A nanobody against ABC-three component system middle component 7

The target is middle component 7 of an ABC-three component system from Gammaproteobacteria, and the chain used here may be a single domain of that protein.

Target sequence: MPNKTIPLEESSLYKACQLLEVLESPIDLVELYQKNKKIFSDMSSYIDALDMLYILGKIDVKEGVVHFA

Starting nanobody (VHH): EVQLVESGGGLVEAGGSLRLSCVASGLTSSIVAMAWFRQVPGQEREFVSHITWRIGFKYYADSVKGRFTISRDNAKNAMYLQMNELKPDDTAVYYCAAATRYGSSFERPESYDFWGQGTQVTVSS

Computed backbone of the complex, before any changes:
Amino acid sequence: MPNKTIPLEESSLYKACQLLEVLESPIDLVELYQKNKKIFSDMSSYIDALDMLYILGKIDVKEGVVHFA
Amino acid sequence: EVQLVESGGGLVEAGGSLRLSCVASGLTSSIVAMAWFRQVPGQEREFVSHITWRIGFKYYADSVKGRFTISRDNAKNAMYLQMNELKPDDTAVYYCAAATRYGSSFERPESYDFWGQGTQVTVSS
Repeated sequence: MPNKTIPLEESSLYKACQLLEVLESPIDLVELYQKNKKIFSDMSSYIDALDMLYILGKIDVKEGVVHFA
Repeated sequence: EVQLVESGGGLVEAGGSLRLSCVASGLTSSIVAMAWFRQVPGQEREFVSHITWRIGFKYYADSVKGRFTISRDNAKNAMYLQMNELKPDDTAVYYCAAATRYGSSFERPESYDFWGQGTQVTVSS
């Protein structure tokens, strides 16, 4: 049986860090998702990572455009 | 616990406009996305639009894109749906829904944990 521990590469925090490393600012939210589909298996996981970066004060989003905060 | 109250429905002539409101209360800090769904009796609920709560990512069903605009006001814990160029096919009960978990597509009703009671929108020809 697989271990219930989630590998680091699958965690929301790790994916958020990966996204931050490649983030172009400013960039459209949809464009950013499409360029990084290899990191994110679905839109919900993408939004999870973005929310984490927003809460941490690393990004801001205005009218669908992502900016460094 | 999240409670949702819709308002703004009514009767309108084709080509007209309506603005729906949904006010959330309770543990609103747990909300990650909110959505509008609509339902005609005897049919499954149809996705209309969603907005993610913190960053405001908006998505629309193809049938309403360009005519409907979703928005939010975090200070009021409210979500809105501006419906322009209404068609008889838009006639339905409109439901507000809130998701408190990530996991699957926000277009699916199963992703939403809390639902309002619905507001009727009727578009006459």

The site is mostly helical. It combines the target's nonpolar Leu29, Met43, Ile47, Leu50 and Ile55 with the aromatic Tyr54, the polar Ser44 and the acidic Asp48 and Asp51, while a strand contributes Val61. Residues are numbered sequentially along each chain rather than by an antibody scheme. Every structure and every effect on binding described here is a computed prediction, not a measurement.

The first design is Tyr102Lys + Phe106Glu, which exchanges two aromatic residues in the binder's CDR3 loop for charged ones. The starting nanobody cannot be placed reliably on the target, so the old residues have no assignable contacts. The pair likely makes a looser binder than the start, by prediction. Its placement is also uncertain, and no contact explains the loss.

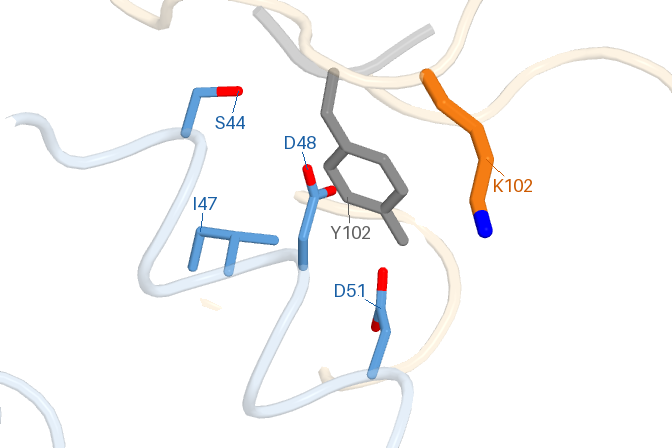
Tyr102Lys with target Ser44, Ile47, Asp48 and Asp51, showing the old side chain in gray, the new one in orange and the target's residues in blue. These views use one predicted model apiece and draw its polar contacts as dashes; the text follows the consensus of the predictions, so the two can differ.

Tyr102Phe + Ser104Tyr, again made from the start, removes a hydroxyl from one CDR3 ring and adds another ring nearby. Neither old residue has a known partner. The change seems to hurt predicted binding, and without a settled binding mode the cause stays open.

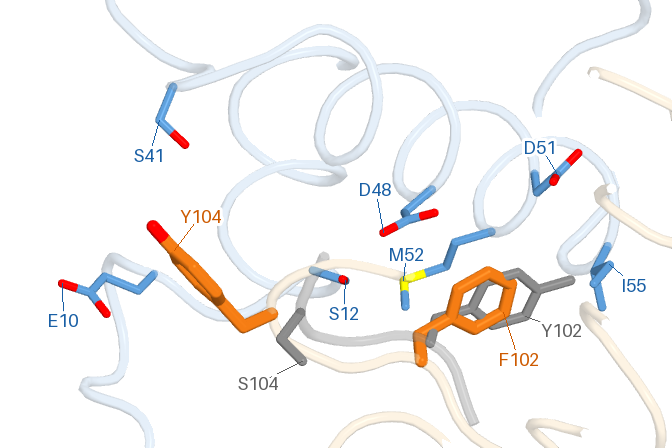
Tyr102Phe + Ser104Tyr, with the old binder laid onto the new pose, among target residues including Asp48, Asp51, Met52 and Ile55.

Thr52Val replaces a hydroxyl with a methyl group in CDR2, at a threonine whose contacts are undefined. The modelled result is probably a worse binder than the start. Valine keeps the branched shape, but there is no trustworthy interface in which to judge it.

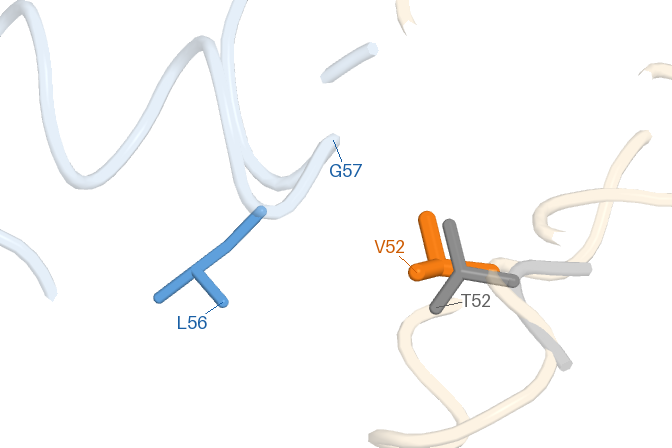
Thr52Val with target Leu56 and Gly57, the old binder laid onto the new pose.

Arg54Gln removes a positive charge from CDR2, where the arginine has no established partner. The swap seems to diminish predicted affinity. Losing a cation could matter near an acidic site, though the placement is too uncertain to show this.

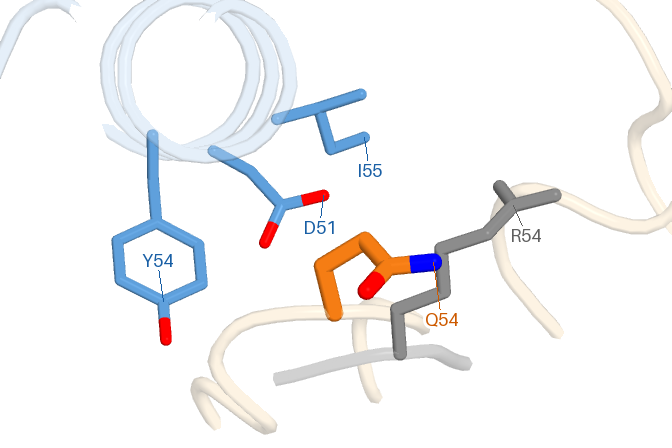
Arg54Gln with target Asp51, Tyr54 and Ile55, the old binder laid onto the new pose.

Thr52Ala + Ile55Leu shortens one CDR2 side chain and moves the branch point of another, both without defined contacts. The pair is expected to weaken the complex with the target. No dependable pose emerges to explain why, and the starting nanobody remains the best design so far.

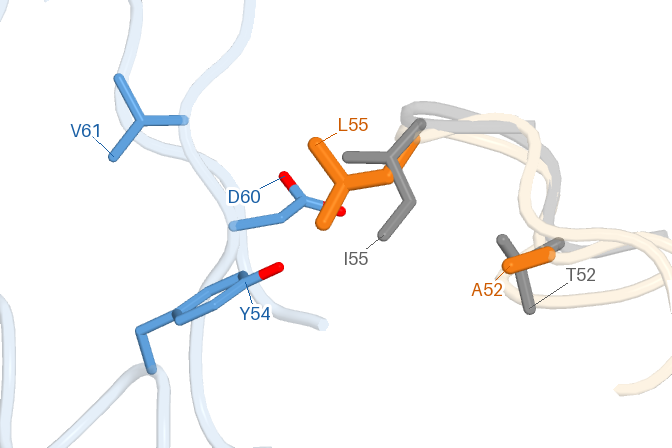
Thr52Ala + Ile55Leu with target Tyr54, Asp60 and Val61, the old binder laid onto the new pose.

Thr52Arg + Tyr102Ile puts a long cation in CDR2 and a branched hydrocarbon in CDR3, again replacing residues with no known partners. The prediction makes this likely a far tighter binder, and both swaps are carried forward. The nanobody now has a defined pose, in which its Arg52 lies against target Ile47 and forms a salt bridge with target Asp48, while its Ile102 rests against the same aspartate. Arginine plausibly suits this spot because it offers a nonpolar stem and a charged tip to neighboring nonpolar and acidic residues. Since the swaps arrive together, neither can take the credit alone.

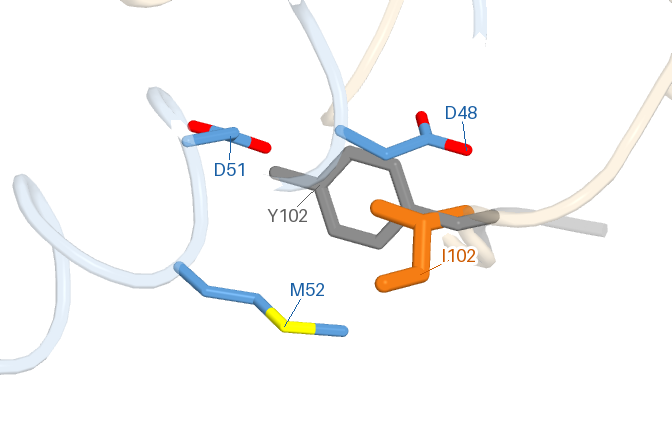
Tyr102Ile with target Asp48, Asp51 and Met52, the old binder laid onto the new pose.

Gly103Tyr adds a large ring to a CDR3 residue whose backbone is hydrogen-bonded to target Asp48. Against the new best design so far, the change seems to hurt predicted binding badly. The defined pose is lost. Glycine lets a backbone approach closely and adopt angles that other residues resist, and either property may be needed here.

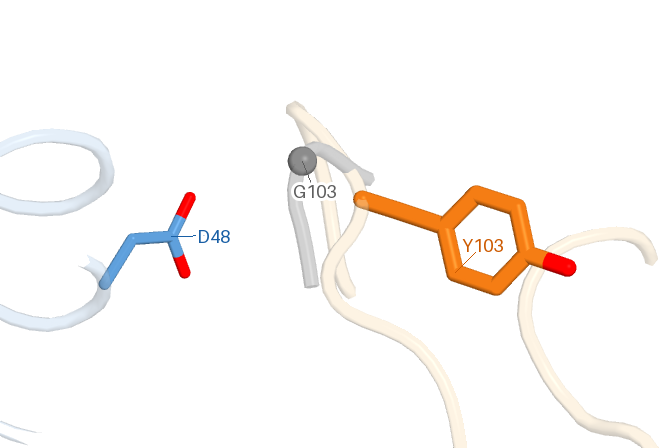
Gly103Tyr with target Asp48, the variant laid onto the earlier design's pose.

Phe57Met alters a CDR2 ring that sits against target Met43 and Ile47. The computed result is probably a much worse binder. Methionine only grazes target Leu29, Met43 and Ile47, and the surrounding contacts shift. Binder Arg52 and Ile102 gain contact with target Asp51, the former by a salt bridge, and binder Ile55 trades that aspartate for target Leu29. Binder Arg54 loses both its salt bridge to target Asp51 and its contact with target Ile55. A broad, rigid ring may seat the loop in a way that a flexible chain cannot.

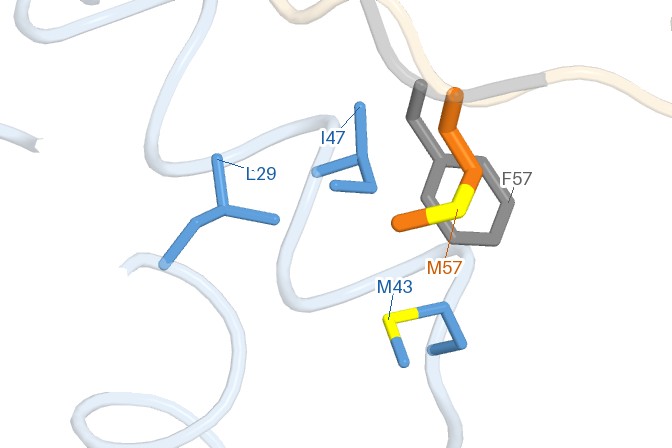
Phe57Met with target Leu29, Met43 and Ile47.

Ile102His puts a polar ring where the binder's isoleucine leans on target Asp48. The swap seems to enhance predicted affinity and joins the best design so far. Histidine keeps the old contact and also reaches target Asp51, touching it and forming a hydrogen bond. The likely advantage is that an imidazole can both fill the space and donate a hydrogen bond to a carboxylate, whereas a hydrocarbon only fills the space.

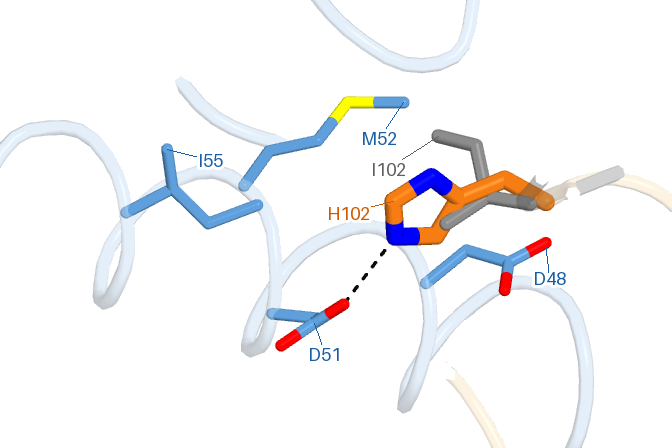
Ile102His with target Asp48, Asp51, Met52 and Ile55.

Arg54Gln + Phe106Asn introduces two amides. Binder Arg54 forms a salt bridge with target Asp51 and lies against target Tyr54 and Ile55, while binder Phe106 just brushes target Asp48. The pair is expected to weaken the complex greatly, and no reliable placement remains. Loss of the salt bridge is a reasonable suspect, given that Arg54Gln alone also sets back the starting nanobody, but Phe106Asn may contribute.

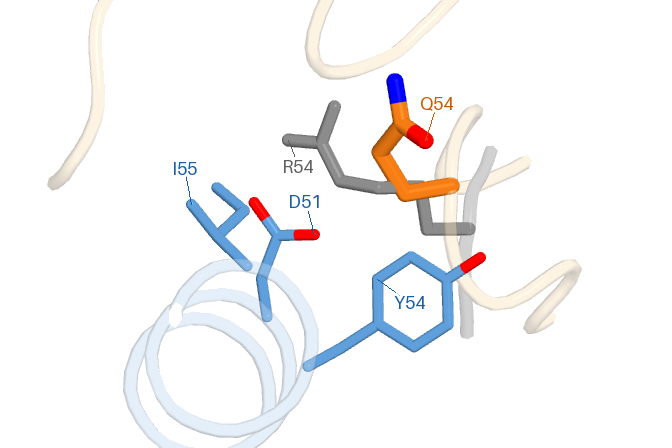
Arg54Gln with target Asp51, Tyr54 and Ile55.

Arg52Lys + His102Lys replaces the arginine that meets target Ile47 and Asp48 and the histidine that spans target Asp48 and Asp51. In the modelling, this likely makes a far looser binder, and its position becomes uncertain. Positive charge alone appears insufficient. The flat shapes and directed hydrogen bonds of the old side chains may matter, although the two losses cannot be separated.

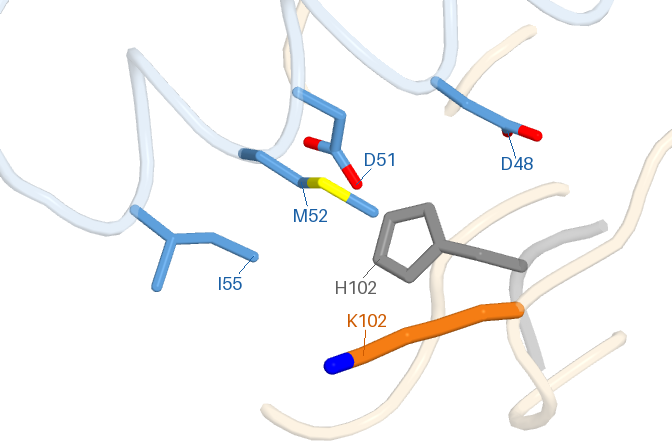
His102Lys with target Asp48, Asp51, Met52 and Ile55, the variant laid onto the earlier design's pose.

Arg54His changes only the arginine that pairs with target Asp51 and touches target Tyr54 and Ile55. The change seems to hurt computed binding severely. Histidine still touches target Asp51 and Tyr54, but it makes no salt bridge and misses target Ile55. Binder Arg52 picks up a salt bridge to target Asp51 and binder Ile55 reaches target Val61, without making up the loss. Position 54 probably needs arginine's length, its charge or both.

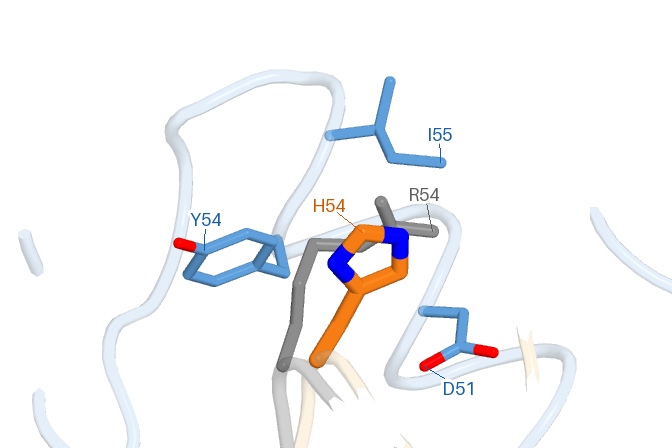
Arg54His with target Asp51, Tyr54 and Ile55.

Val32Tyr + Phe57Leu enlarges a CDR1 residue in faint contact with target Asp51 and removes the ring lying on target Met43 and Ile47. The predicted result is probably a much worse binder, with no settled pose. This agrees with a preference for phenylalanine at binder position 57, though crowding by the new tyrosine could also be responsible.

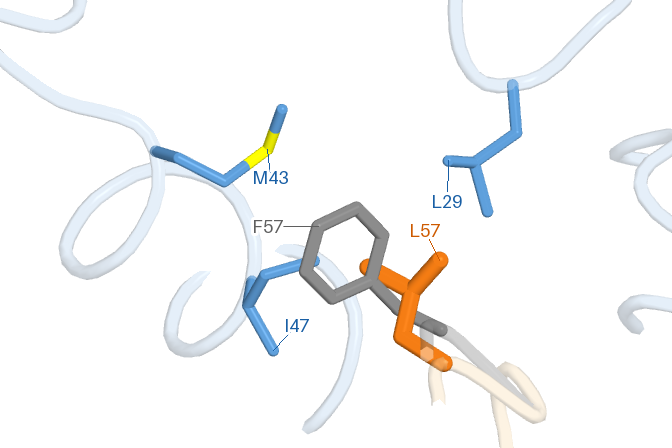
Phe57Leu with target Leu29, Met43 and Ile47.

Ser111Asp + Asp113Ala moves a negative charge along CDR3, between positions that make no consistent contact with the target. The pair seems to enhance predicted affinity, and both swaps are kept in the best design so far. The new residues also lack steady partners, but binder Ile55 gains contact with target Val61. An indirect effect on loop shape is possible, though the contacts reveal neither the mechanism nor which swap matters.

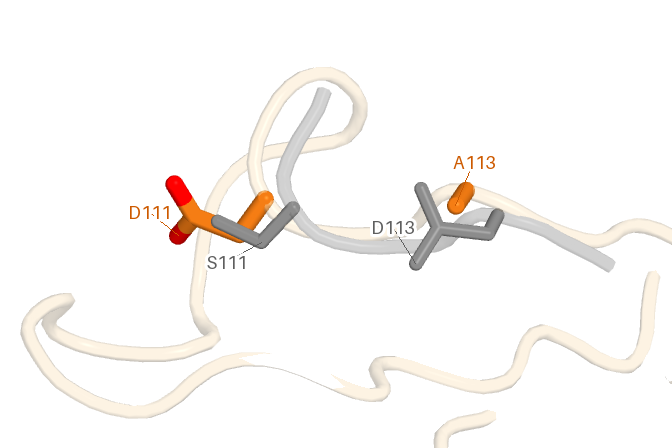
Ser111Asp + Asp113Ala, with no target residue close enough to be drawn.

Gly103Ser adds a small polar side chain where the binder's backbone bonds to target Asp48. It is expected to weaken the complex sharply, and the nanobody can no longer be placed with confidence. Since serine fares poorly just as tyrosine does, the position may leave no room for a side chain or may require a backbone shape peculiar to glycine.

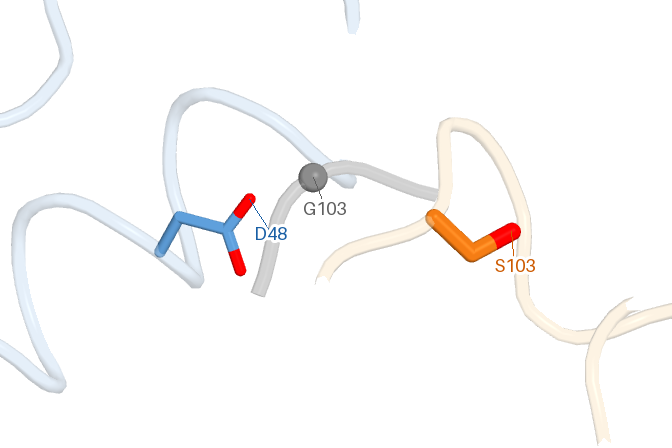
Gly103Ser with target Asp48.

Val32Pro + Arg52Glu puts proline where the binder skims target Asp51 and reverses the charge of the residue that engages target Ile47 and Asp48. By prediction, the pair likely makes a far looser binder. No clear binding mode survives. Repulsion between the new glutamate and the target's aspartates is a natural explanation, but proline may also distort CDR1.

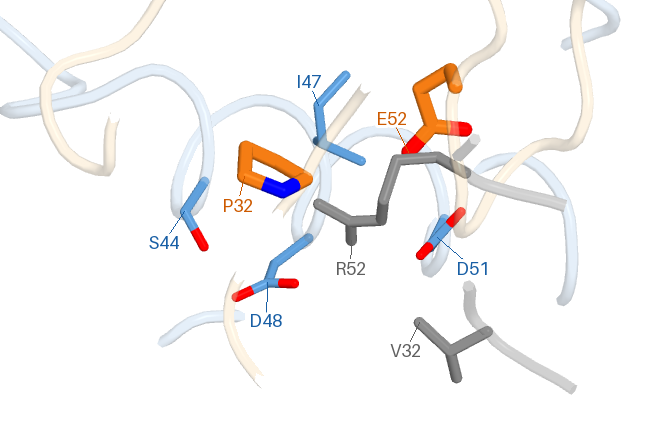
Val32Pro + Arg52Glu with target Ser44, Ile47, Asp48 and Asp51.

Ile55Tyr + Ser104Gly alters both CDR2 and CDR3. Binder Ile55 nestles among target Ile47, Leu50, Asp51, Tyr54 and Val61, and the backbone of binder Ser104 is hydrogen-bonded to target Ser44. The change seems to hurt modelled binding greatly, leaving the pose unresolved. Tyrosine may be too large for the isoleucine's niche, or glycine may make CDR3 too mobile.

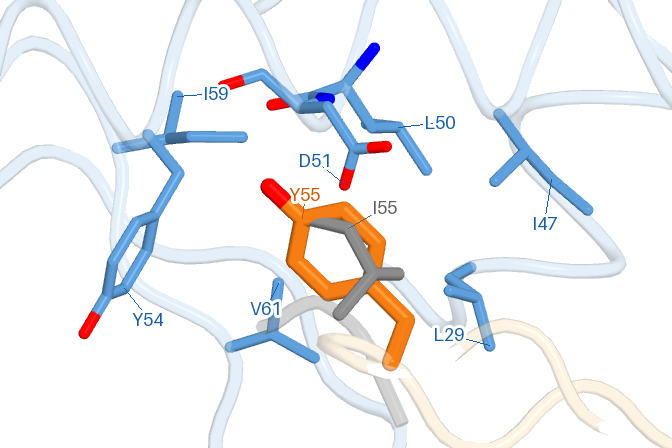
Ile55Tyr among target residues including Ile47, Leu50, Asp51, Tyr54 and Val61.

Gly103Leu + Ser105Gly adds bulk at the glycine bonded to target Asp48 and trims a serine that lightly touches target Ser44. The computed result is probably a much worse binder. Neither new residue holds a steady contact, and the backbone hydrogen bonds from binder positions 103 and 104 disappear. Binder His102 shifts its hydrogen bonding from target Asp51 to target Ser44 and Asp48, while binder Arg54 gains packing against target Asp51. CDR3 appears to slip out of register, which fits the other swaps at Gly103, although Ser105Gly may share the blame.

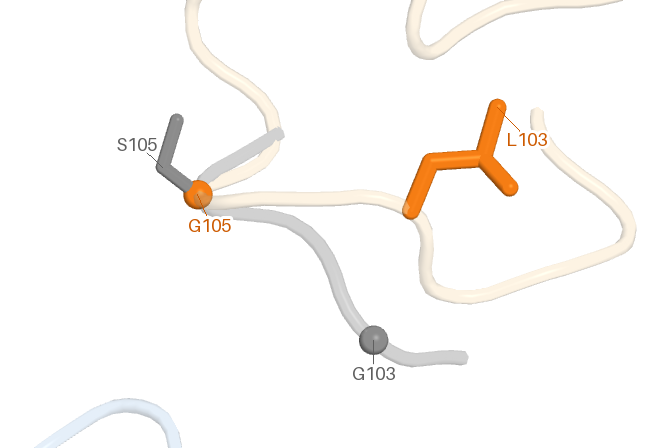
Gly103Leu + Ser105Gly, with the old binder laid onto the new pose and no target residue close enough to be drawn.

The best design overall carries Thr52Arg + Tyr102His + Ser111Asp + Asp113Ala. It is predicted to bind far better than the start, and its interface is modelled with confidence.

Final sequence: EVQLVESGGGLVEAGGSLRLSCVASGLTSSIVAMAWFRQVPGQEREFVSHIRWRIGFKYYADSVKGRFTISRDNAKNAMYLQMNELKPDDTAVYYCAAATRHGSSFERPEDYAFWGQGTQVTVSS

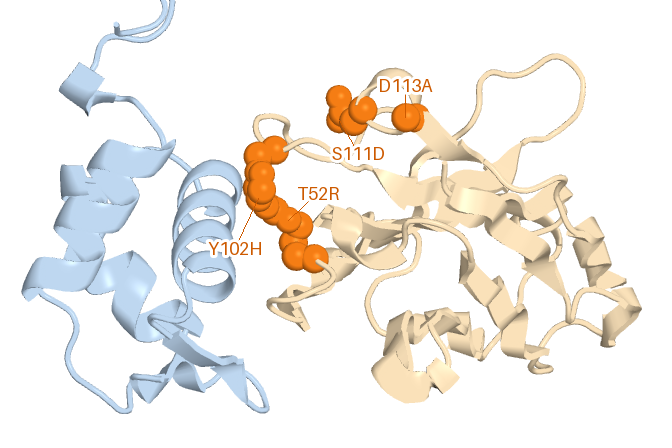
The whole final complex, with the target in pale blue, the binder in pale orange and the side chains that differ from the start as orange spheres.

The predictions favor a binder that supplies partners for target Asp48 and Asp51 while covering the nonpolar surface beside them. In CDR2, arginines at positions 52 and 54 do both jobs, each pairing with an aspartate and lying against its neighbors. Binder position 55 fills a largely nonpolar niche with isoleucine, and position 57 does best with a phenyl ring over target Met43 and Ile47. In CDR3, a hydrogen-bonding histidine is preferred to isoleucine at position 102, while Gly103 and Ser104 present their backbones to target Asp48 and Ser44. The binder's Asp111 and Ala113 are favored as a pair, apparently through an indirect effect.

The predictions argue most directly against adding a side chain at binder position 103, shortening and neutralizing Arg54, or giving up the ring of Phe57. On the less certain evidence of paired swaps, they also disfavor lysines at binder positions 52 and 102, an acid at 52 and a bulky ring at 55.